The target was a plasmid stabilization system protein from Cystobacterineae.

Target sequence: MGIRLHRAAEPELLEVIDWYDDQRTGLGDRFSDTVYLAMDSIHAHPDRWPLWPLLHHTPPIRRFLLPEYPFALPYLVRDEDVVVLAVAHLRRKPDYWLPRARSRP

Starting minibinder sequence: MSEEQLKELVLDFIAYSNGVVEDIDKFDKKLRKEMYQTYKNAFKSFLEYVSSGGAKVDPKIVEFFEKVLEFLKEKAEEK

Predicted structure:
């Protein structure tokens, strides 16, 4: 079982890293570390984390809240791989990343 | 730190606080203790960051975060 960022999530991660670096030197690195540690936690226990609130999907979409940051990692398990769909700011609705949960064309 | 920057940080921490409160009942006691400690550290870091930027959070909003902290502590200490 592997874990990966969805291709659309990769530039989102980079944008947030750049934003935090603009706020204070070193914050981007800390954010990046937090995301990858979160991915390690998801990979170790893909069924442990809560379902995304008020969202009905198959396969289930779960939410890992990033410690200390206003972001979450929505993810699902597809074909025995974990796919992290977004680096999602908690004040934004899931509408923009939810289409990424569909199988590739 | 500008007034707009402070407002955005406060709204972000409210959103994070709401997420933690929503999730806490879904975890076992050990994970609840970890969530409580994480929130405590995040709140301290949030206040320090705002202060370092020369700003101060409205005391009523600080009180809300303190009540969230107390709530999470109770959840982490339930049998």
């Amino acid at each position: 079982m592997g874990i990966r960022l969805h291709r659309a999530a990769e530039p989102e991660l980079l944008e947030v890293i750049d934003w935090y670096d603009d706020q204070r030197t070193g914050l981007g690195d800390r954010f990046s570390d937090t995301v990858y540690l979160a991915m390690d936690s998801i990979h170790a226990h893909p069924d442990r984390w809560p379902l995304w609130p008020l969202l009905h999907h198959t396969p289930p979409i779960r939410r890992f809240l990033l410690p200390e940051y206003p972001f979450a990692l929505p993810y699902l398990v597809r074909d025995e791989d974990v796919v992290v769909l977004a680096v999602a700011h908690l004040r934004r609705k899931p509408d923009y990343w939810l289409p990424r949960a569909r199988s590739r064309p | 730190m500008s007034e707009e920057q402070l407002k955005e940080l406060v709204l972000d921490f409210i959103a994070y606080s709401n997420g933690v409160v929503e999730d806490i009942d879904k975890f076992d006691k050990k994970l609840r203790k970890e969530m409580y400690q994480t929130y405590k550290n995040a709140f301290k870091s949030f206040l320090e960051y705002v202060s370092s930027g020369g700003a101060k959070v409205d005391p009523k909003i600080v009180e809300f975060f303190e009540k969230v902290l107390e709530f999470l502590k109770e959840k982490a200490e339930e049998k």

All structures and effects on binding described here were predicted by computation, and none was measured.

## Trial 1: E8D+T38W

In the starting design, the first parent, E8 on the binder's helix 1 formed a salt bridge with target R91, and T38 on helix 2 rested against target P67. E8D+T38W likely disfavored complex formation, and strongly so. The variant could not be placed reliably on the target and was dropped. Aspartate may have been too short to reach the arginine, or tryptophan too bulky beside the proline.

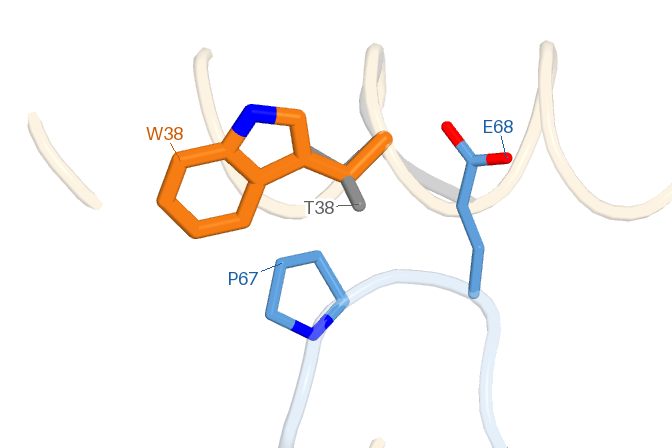
T38W overlaid on the parent's pose near target P67 and E68, with the old side chain gray, the new one orange and target residues blue. The close-ups each come from a single predicted structure, whose polar contacts are dashed; the text counts only contacts that most of the models share.

## Trial 2: E22R

Binder E22, on helix 1, was paired with the positive charge of target R63. The bottom line on E22R was much poorer predicted binding, so the parent stayed. No dependable model of the complex emerged, but reversing the charge presumably turned attraction into repulsion.

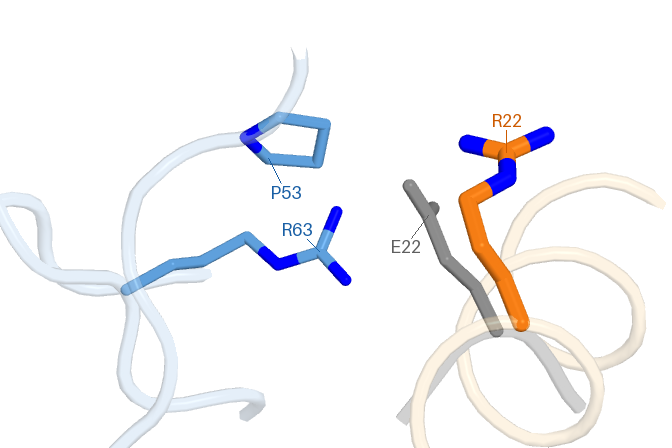
E22R overlaid on the parent's pose, with target P53 and R63.

## Trial 3: E8Y+N41Y

Binder E8 made a salt bridge to target R91, while N41 on helix 2 only grazed target E68. When we introduced E8Y+N41Y, we saw far looser predicted binding. The variant's position was uncertain, and it was discarded. A neutral tyrosine cannot keep the salt bridge, although crowding at position 41 could also have contributed.

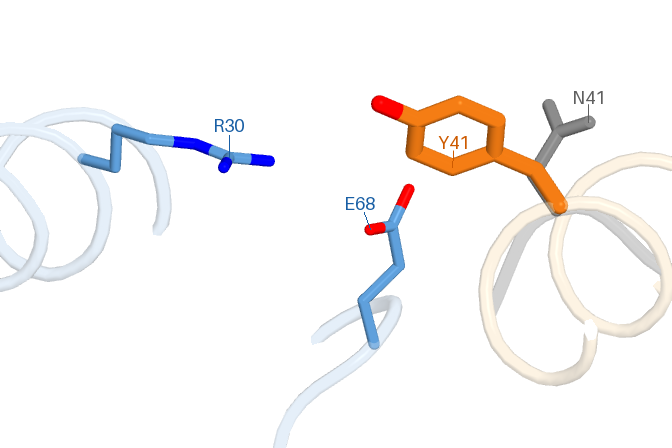
N41Y superimposed on the parent's pose, with target R30 and E68.

## Trial 4: F27M

F27, in the loop between the binder's first two helices, lay against target W49 and P50. F27M was predicted to favor complex formation, and the variant became the parent.

Methionine kept only the P50 contact. Elsewhere, binder D28 gained a salt bridge to target R48, and binder G19 a backbone hydrogen bond to target R63. Binder Y16 gave up its packing and hydrogen bond with target E68 and met target L90. A flexible side chain in place of a rigid ring may have let the loop and helix settle more favorably.

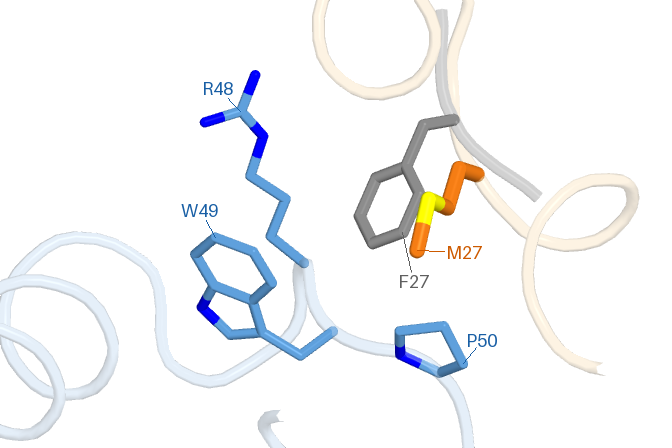
F27M beside target R48, W49 and P50.

## Trial 5: K26Q+G53K

Binder K26, at the end of helix 1, touched target P50, whereas G53 on helix 2 had no consistent partner on the target. For K26Q+G53K, the bottom line was improved predicted binding, and both replacements were carried forward.

Q26 still touched P50, and now also packed against target L51 and hydrogen bonded to its backbone. K53 made no lasting contact. Glutamine's amide suits an exposed backbone, making it the more plausible contributor, but neither replacement was tested alone.

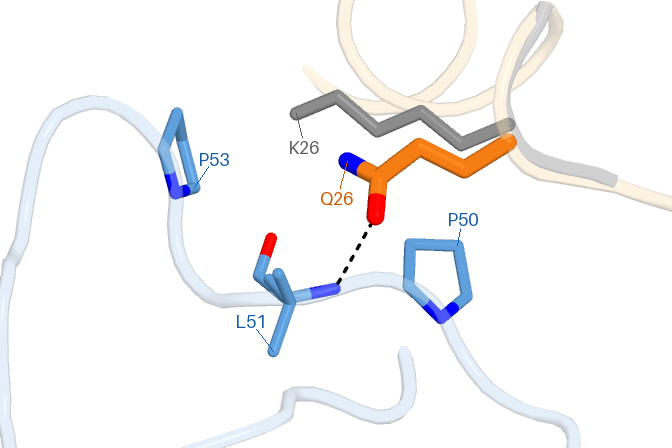
K26Q beside target P50, L51 and P53.

## Trial 6: L11E+K30E

On the binder, L11 of helix 1 leaned on target R91, and K30 of helix 2 just brushed target R48. Introducing L11E+K30E left predicted binding about steady, and the parent was retained. E11 kept the packing and added a salt bridge to R91, while E30 remained at the fringe of R48. The new attraction may have been offset by the cost of drawing charges out of water, or by the other replacement.

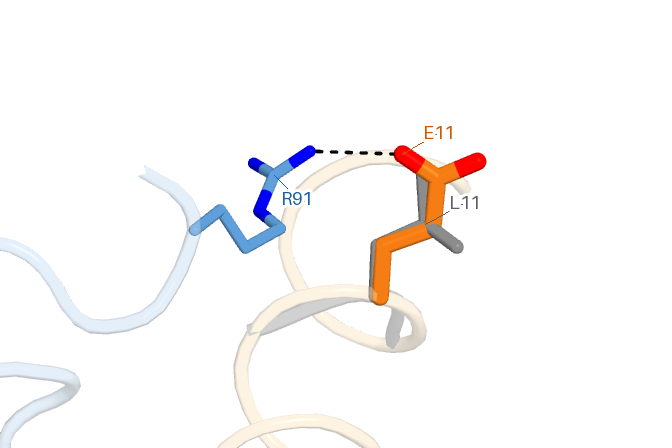
L11E next to target R91.

## Trial 7: D23Q

Binder D23, on helix 1, touched target P50 and formed a salt bridge with target R63. D23Q likely disfavored complex formation and was not kept. Glutamine held on to P50 and reached target L65, but offered R63 only a neutral hydrogen bond. The lost charge seemingly mattered more than the added packing.

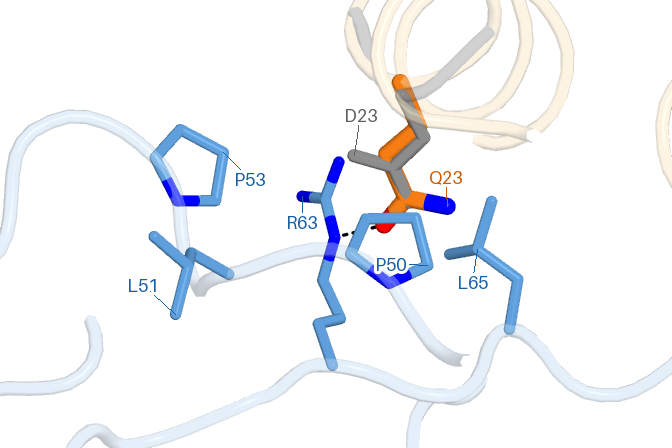
D23Q among target P50, L51, P53, R63 and L65.

## Trial 8: V20G+T38K

Binder V20, on helix 1, sat against target L65, and binder T38 against target P67. The verdict on V20G+T38K was much poorer predicted binding. It gave no trustworthy bound structure and was set aside. Glycine removes a hydrophobic side chain and tends to destabilize helices, while lysine would bring a charge next to a proline ring. Either could have been responsible.

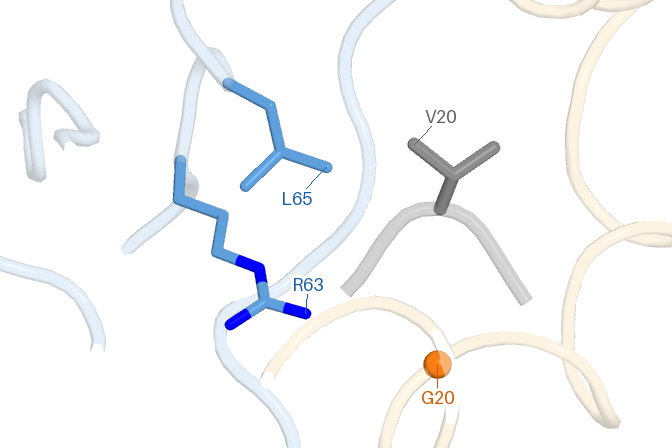
V20G overlaid on the parent's pose, with target R63 and L65.

## Trial 9: Y16N

The ring of binder Y16, on helix 1, contacted target L90. With Y16N in place, we saw essentially unchanged predicted binding, and the parent kept its tyrosine. Asparagine hydrogen bonded to the backbone of target P67 and Y69, and binder D23 picked up a contact with target L65. These interactions apparently compensated for the missing ring.

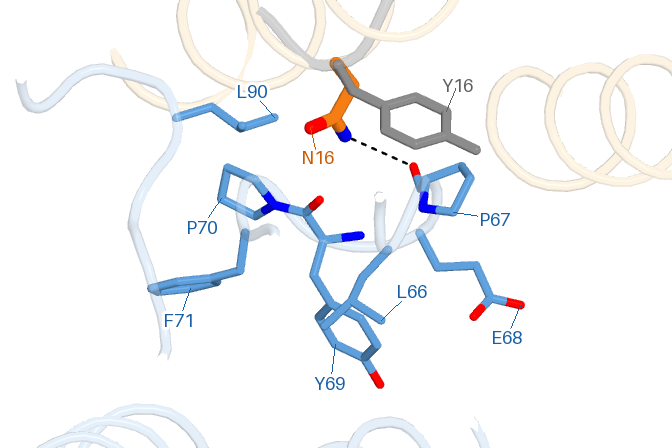
Y16N near target L66, P67, E68, Y69, P70, F71 and L90.

## Trial 10: D12Y

Binder D12, on helix 1, rested on target P70 and formed a salt bridge with target R91. D12Y was predicted to disfavor complex formation heavily and was rejected.

Tyrosine packed against target P70 and H89 but could not keep the salt bridge. R91 also lost its salt bridge to binder E8 and its packing with binder A15, while binder Y16 shifted from target L90 to P67. The large neutral ring probably disturbed the whole arrangement around the arginine.

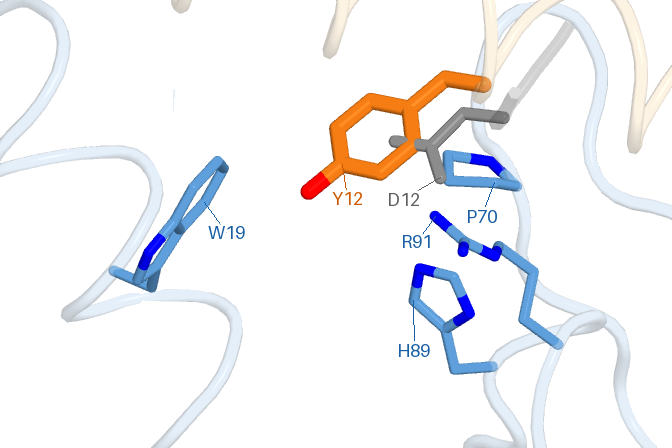
D12Y with target W19, P70, H89 and R91.

## Trial 11: D12E

This replacement lengthened the same binder aspartate, the partner of target P70 and R91, while preserving its charge. The bottom line on D12E was far poorer predicted binding, so aspartate stayed. Glutamate still touched P70, but the salt bridge disappeared, as did the contact between binder A15 and R91. Charge alone seemed insufficient here, since one extra methylene can put a carboxylate out of position.

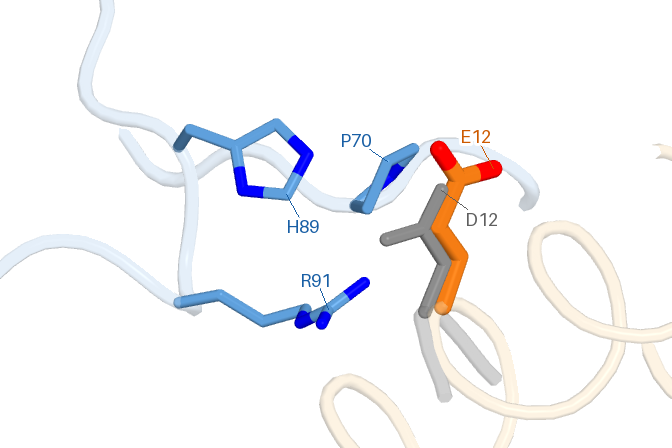
D12E with target P70, H89 and R91.

## Trial 12: L31E

Binder L31, on helix 2, lay across target R48 and W49. When we introduced L31E, we saw looser predicted binding, and leucine was retained. Glutamate kept touching R48 and formed a salt bridge with it, and binder A15 reached target L90, but the W49 contact was lost. Hydrophobic packing on tryptophan was probably worth more than another acid for an arginine already paired with binder D28.

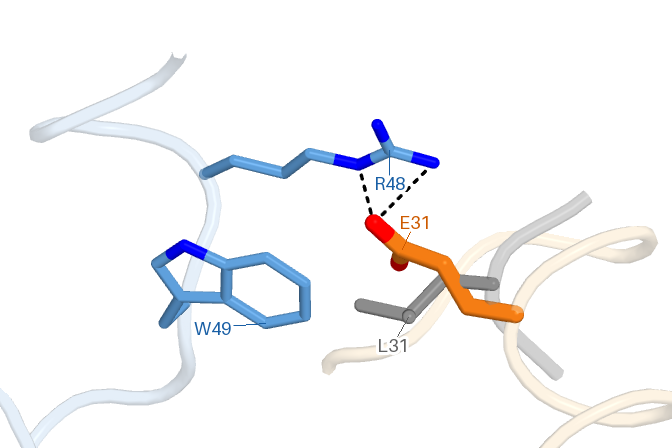
L31E beside target R48 and W49.

## Trial 13: D23I

In the parent, D23 still combined packing against target P50 with a salt bridge to target R63. D23I likely disfavored complex formation and was dropped. Isoleucine touched target P50, P53 and L65, while binder Y16 gained contact with L65 and a hydrogen bond to the backbone of target E68. Even this broader footprint apparently could not repay the lost salt bridge.

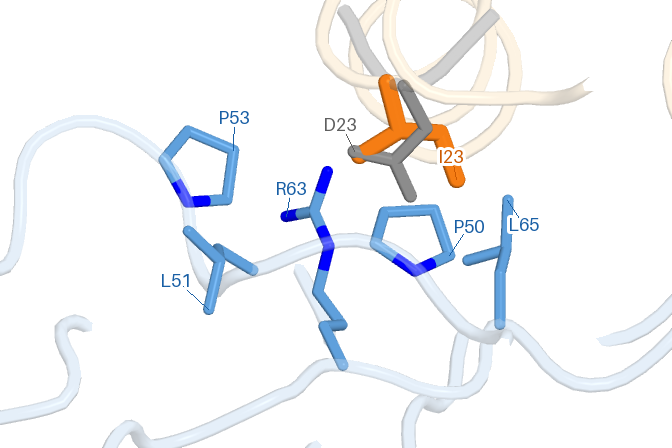
D23I among target P50, L51, P53, R63 and L65.

## Trial 14: Y16P

Binder Y16 reached target L90 from within helix 1. For Y16P, the upshot was poorer predicted binding, leaving the parent unchanged. Proline preserved the L90 contact, but packing was lost between binder A15 and target R91, and between binder Q26 and target L51. Lacking a backbone amide hydrogen, proline may have distorted the helix that carried both residues.

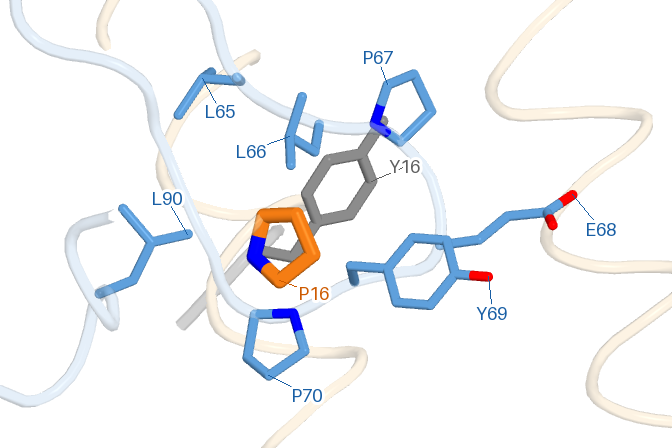
Y16P near target L65, L66, P67, E68, Y69, P70 and L90.

## Trial 15: Y16E

Here an acid replaced the binder tyrosine that lay against target L90. On introducing Y16E, we saw much looser predicted binding, and the variant was discarded. Its placement was too uncertain to assign contacts. A negative charge was plausibly unwelcome near the target's hydrophobic L90, acidic E68 and loop backbone carbonyls.

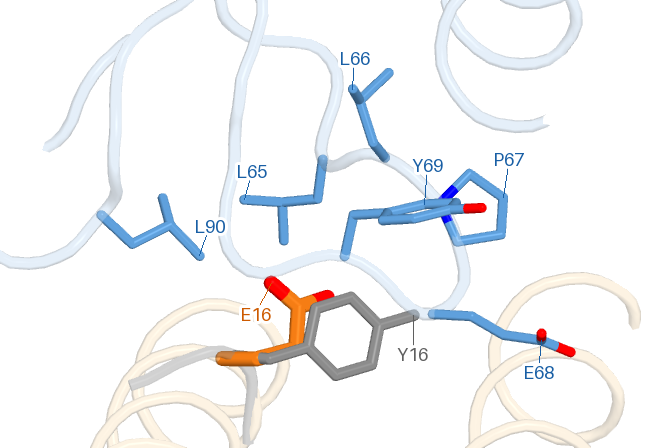
Y16E superimposed on the parent's pose, with target L65, L66, P67, E68, Y69 and L90.

## Trial 16: D23M

Binder D23, in contact with target P50 and R63, was exchanged for a long, flexible, nonpolar residue. D23M likely disfavored complex formation and was not carried forward. Methionine lay against target P50, R63 and L65 without a salt bridge. Glutamine, isoleucine and methionine had all added packing yet fared worse, suggesting that this position needed its negative charge.

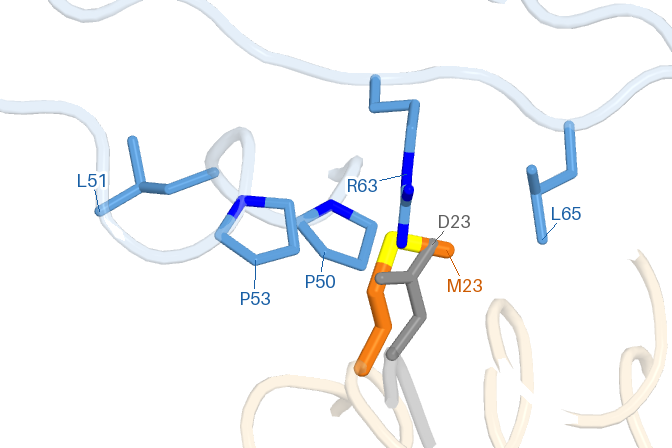
D23M among target P50, L51, P53, R63 and L65.

## Trial 17: Y16D

Binder Y16, the neighbor of target L90, was replaced with the shorter acid. The bottom line on Y16D was far poorer predicted binding. No reliable bound arrangement was found, and tyrosine remained. Aspartate is close in size and shape to the tolerated asparagine, so charge, perhaps with the loss of a hydrogen bond donor, was a likelier cause than size.

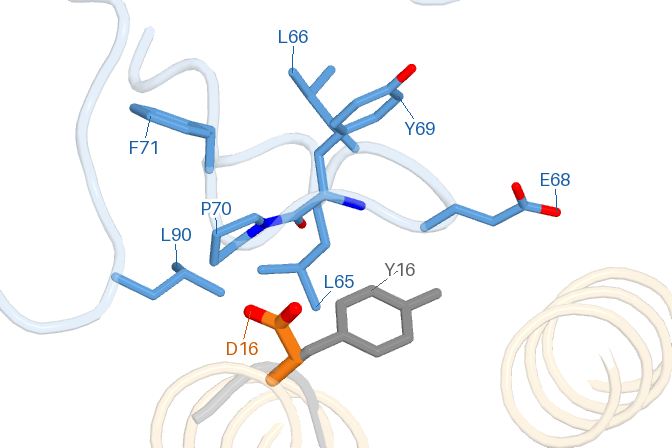
Y16D overlaid on the parent's pose, with target L65, L66, E68, Y69, P70, F71 and L90.

## Trial 18: G19A

Binder G19, within helix 1, made a backbone hydrogen bond to target R63. When we introduced G19A, we saw tighter predicted binding, and the replacement was kept. Alanine preserved the hydrogen bond and added packing against target L65 and L90. Its methyl group probably filled a small hydrophobic gap, and it may also have steadied the helix.

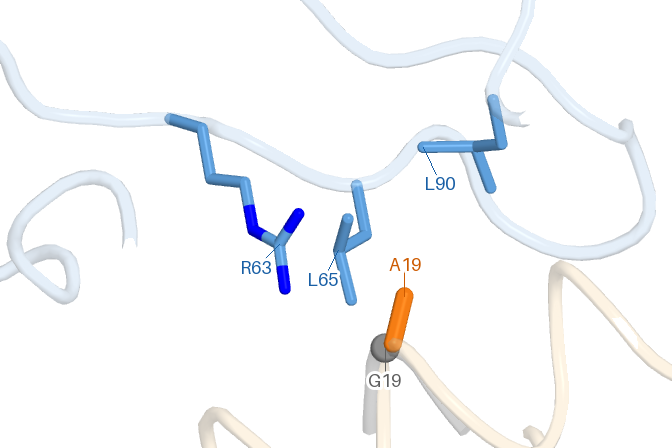
G19A with target R63, L65 and L90.

## What the target wanted

The best design carried F27M+K26Q+G53K+G19A. Its interface was modelled with confidence, and its predicted binding was far better than that of the start.

Final sequence: MSEEQLKELVLDFIAYSNAVVEDIDQMDKKLRKEMYQTYKNAFKSFLEYVSSKGAKVDPKIVEFFEKVLEFLKEKAEEK

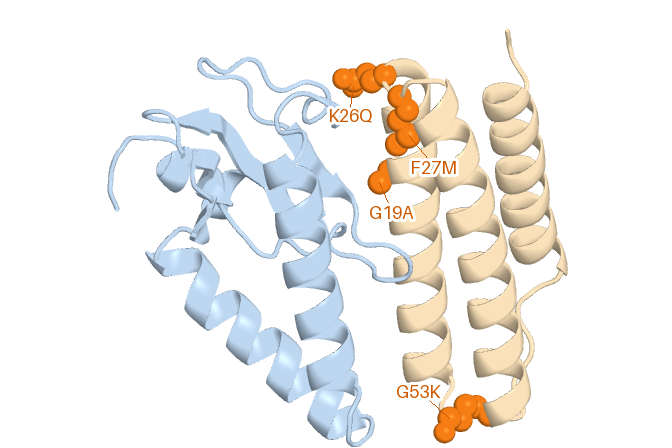
The final complex, with the target pale blue, the binder pale orange and side chains that differ from the start as orange spheres.

The predictions favored a binder whose helix 1 presented acids to the target's arginines: E8 and D12 to R91, and E22 and D23 to R63. Position 12 preferred aspartate even over glutamate, whereas E8 was never varied alone. Between these acidic groups, binder A15, Y16 and A19 covered target L90, with A19 also reaching target L65. Position 16 accepted either tyrosine or a neutral amide in the form of asparagine.

Around the target loop from R48 to L51, the favored binder had a hydrogen bonding glutamine at 26, a flexible methionine at 27, an aspartate at 28 and a hydrophobic leucine at 31.

The predictions argued against an acid or proline at binder position 16, a longer side chain at 12, a positive charge at 22, a neutral residue at 23 and an acid at 31. Tryptophan or lysine at 38, glycine at 20 and tyrosine at 41 were also suspect, although each was tried only alongside another replacement. Added packing was favored where it left the existing salt bridges intact.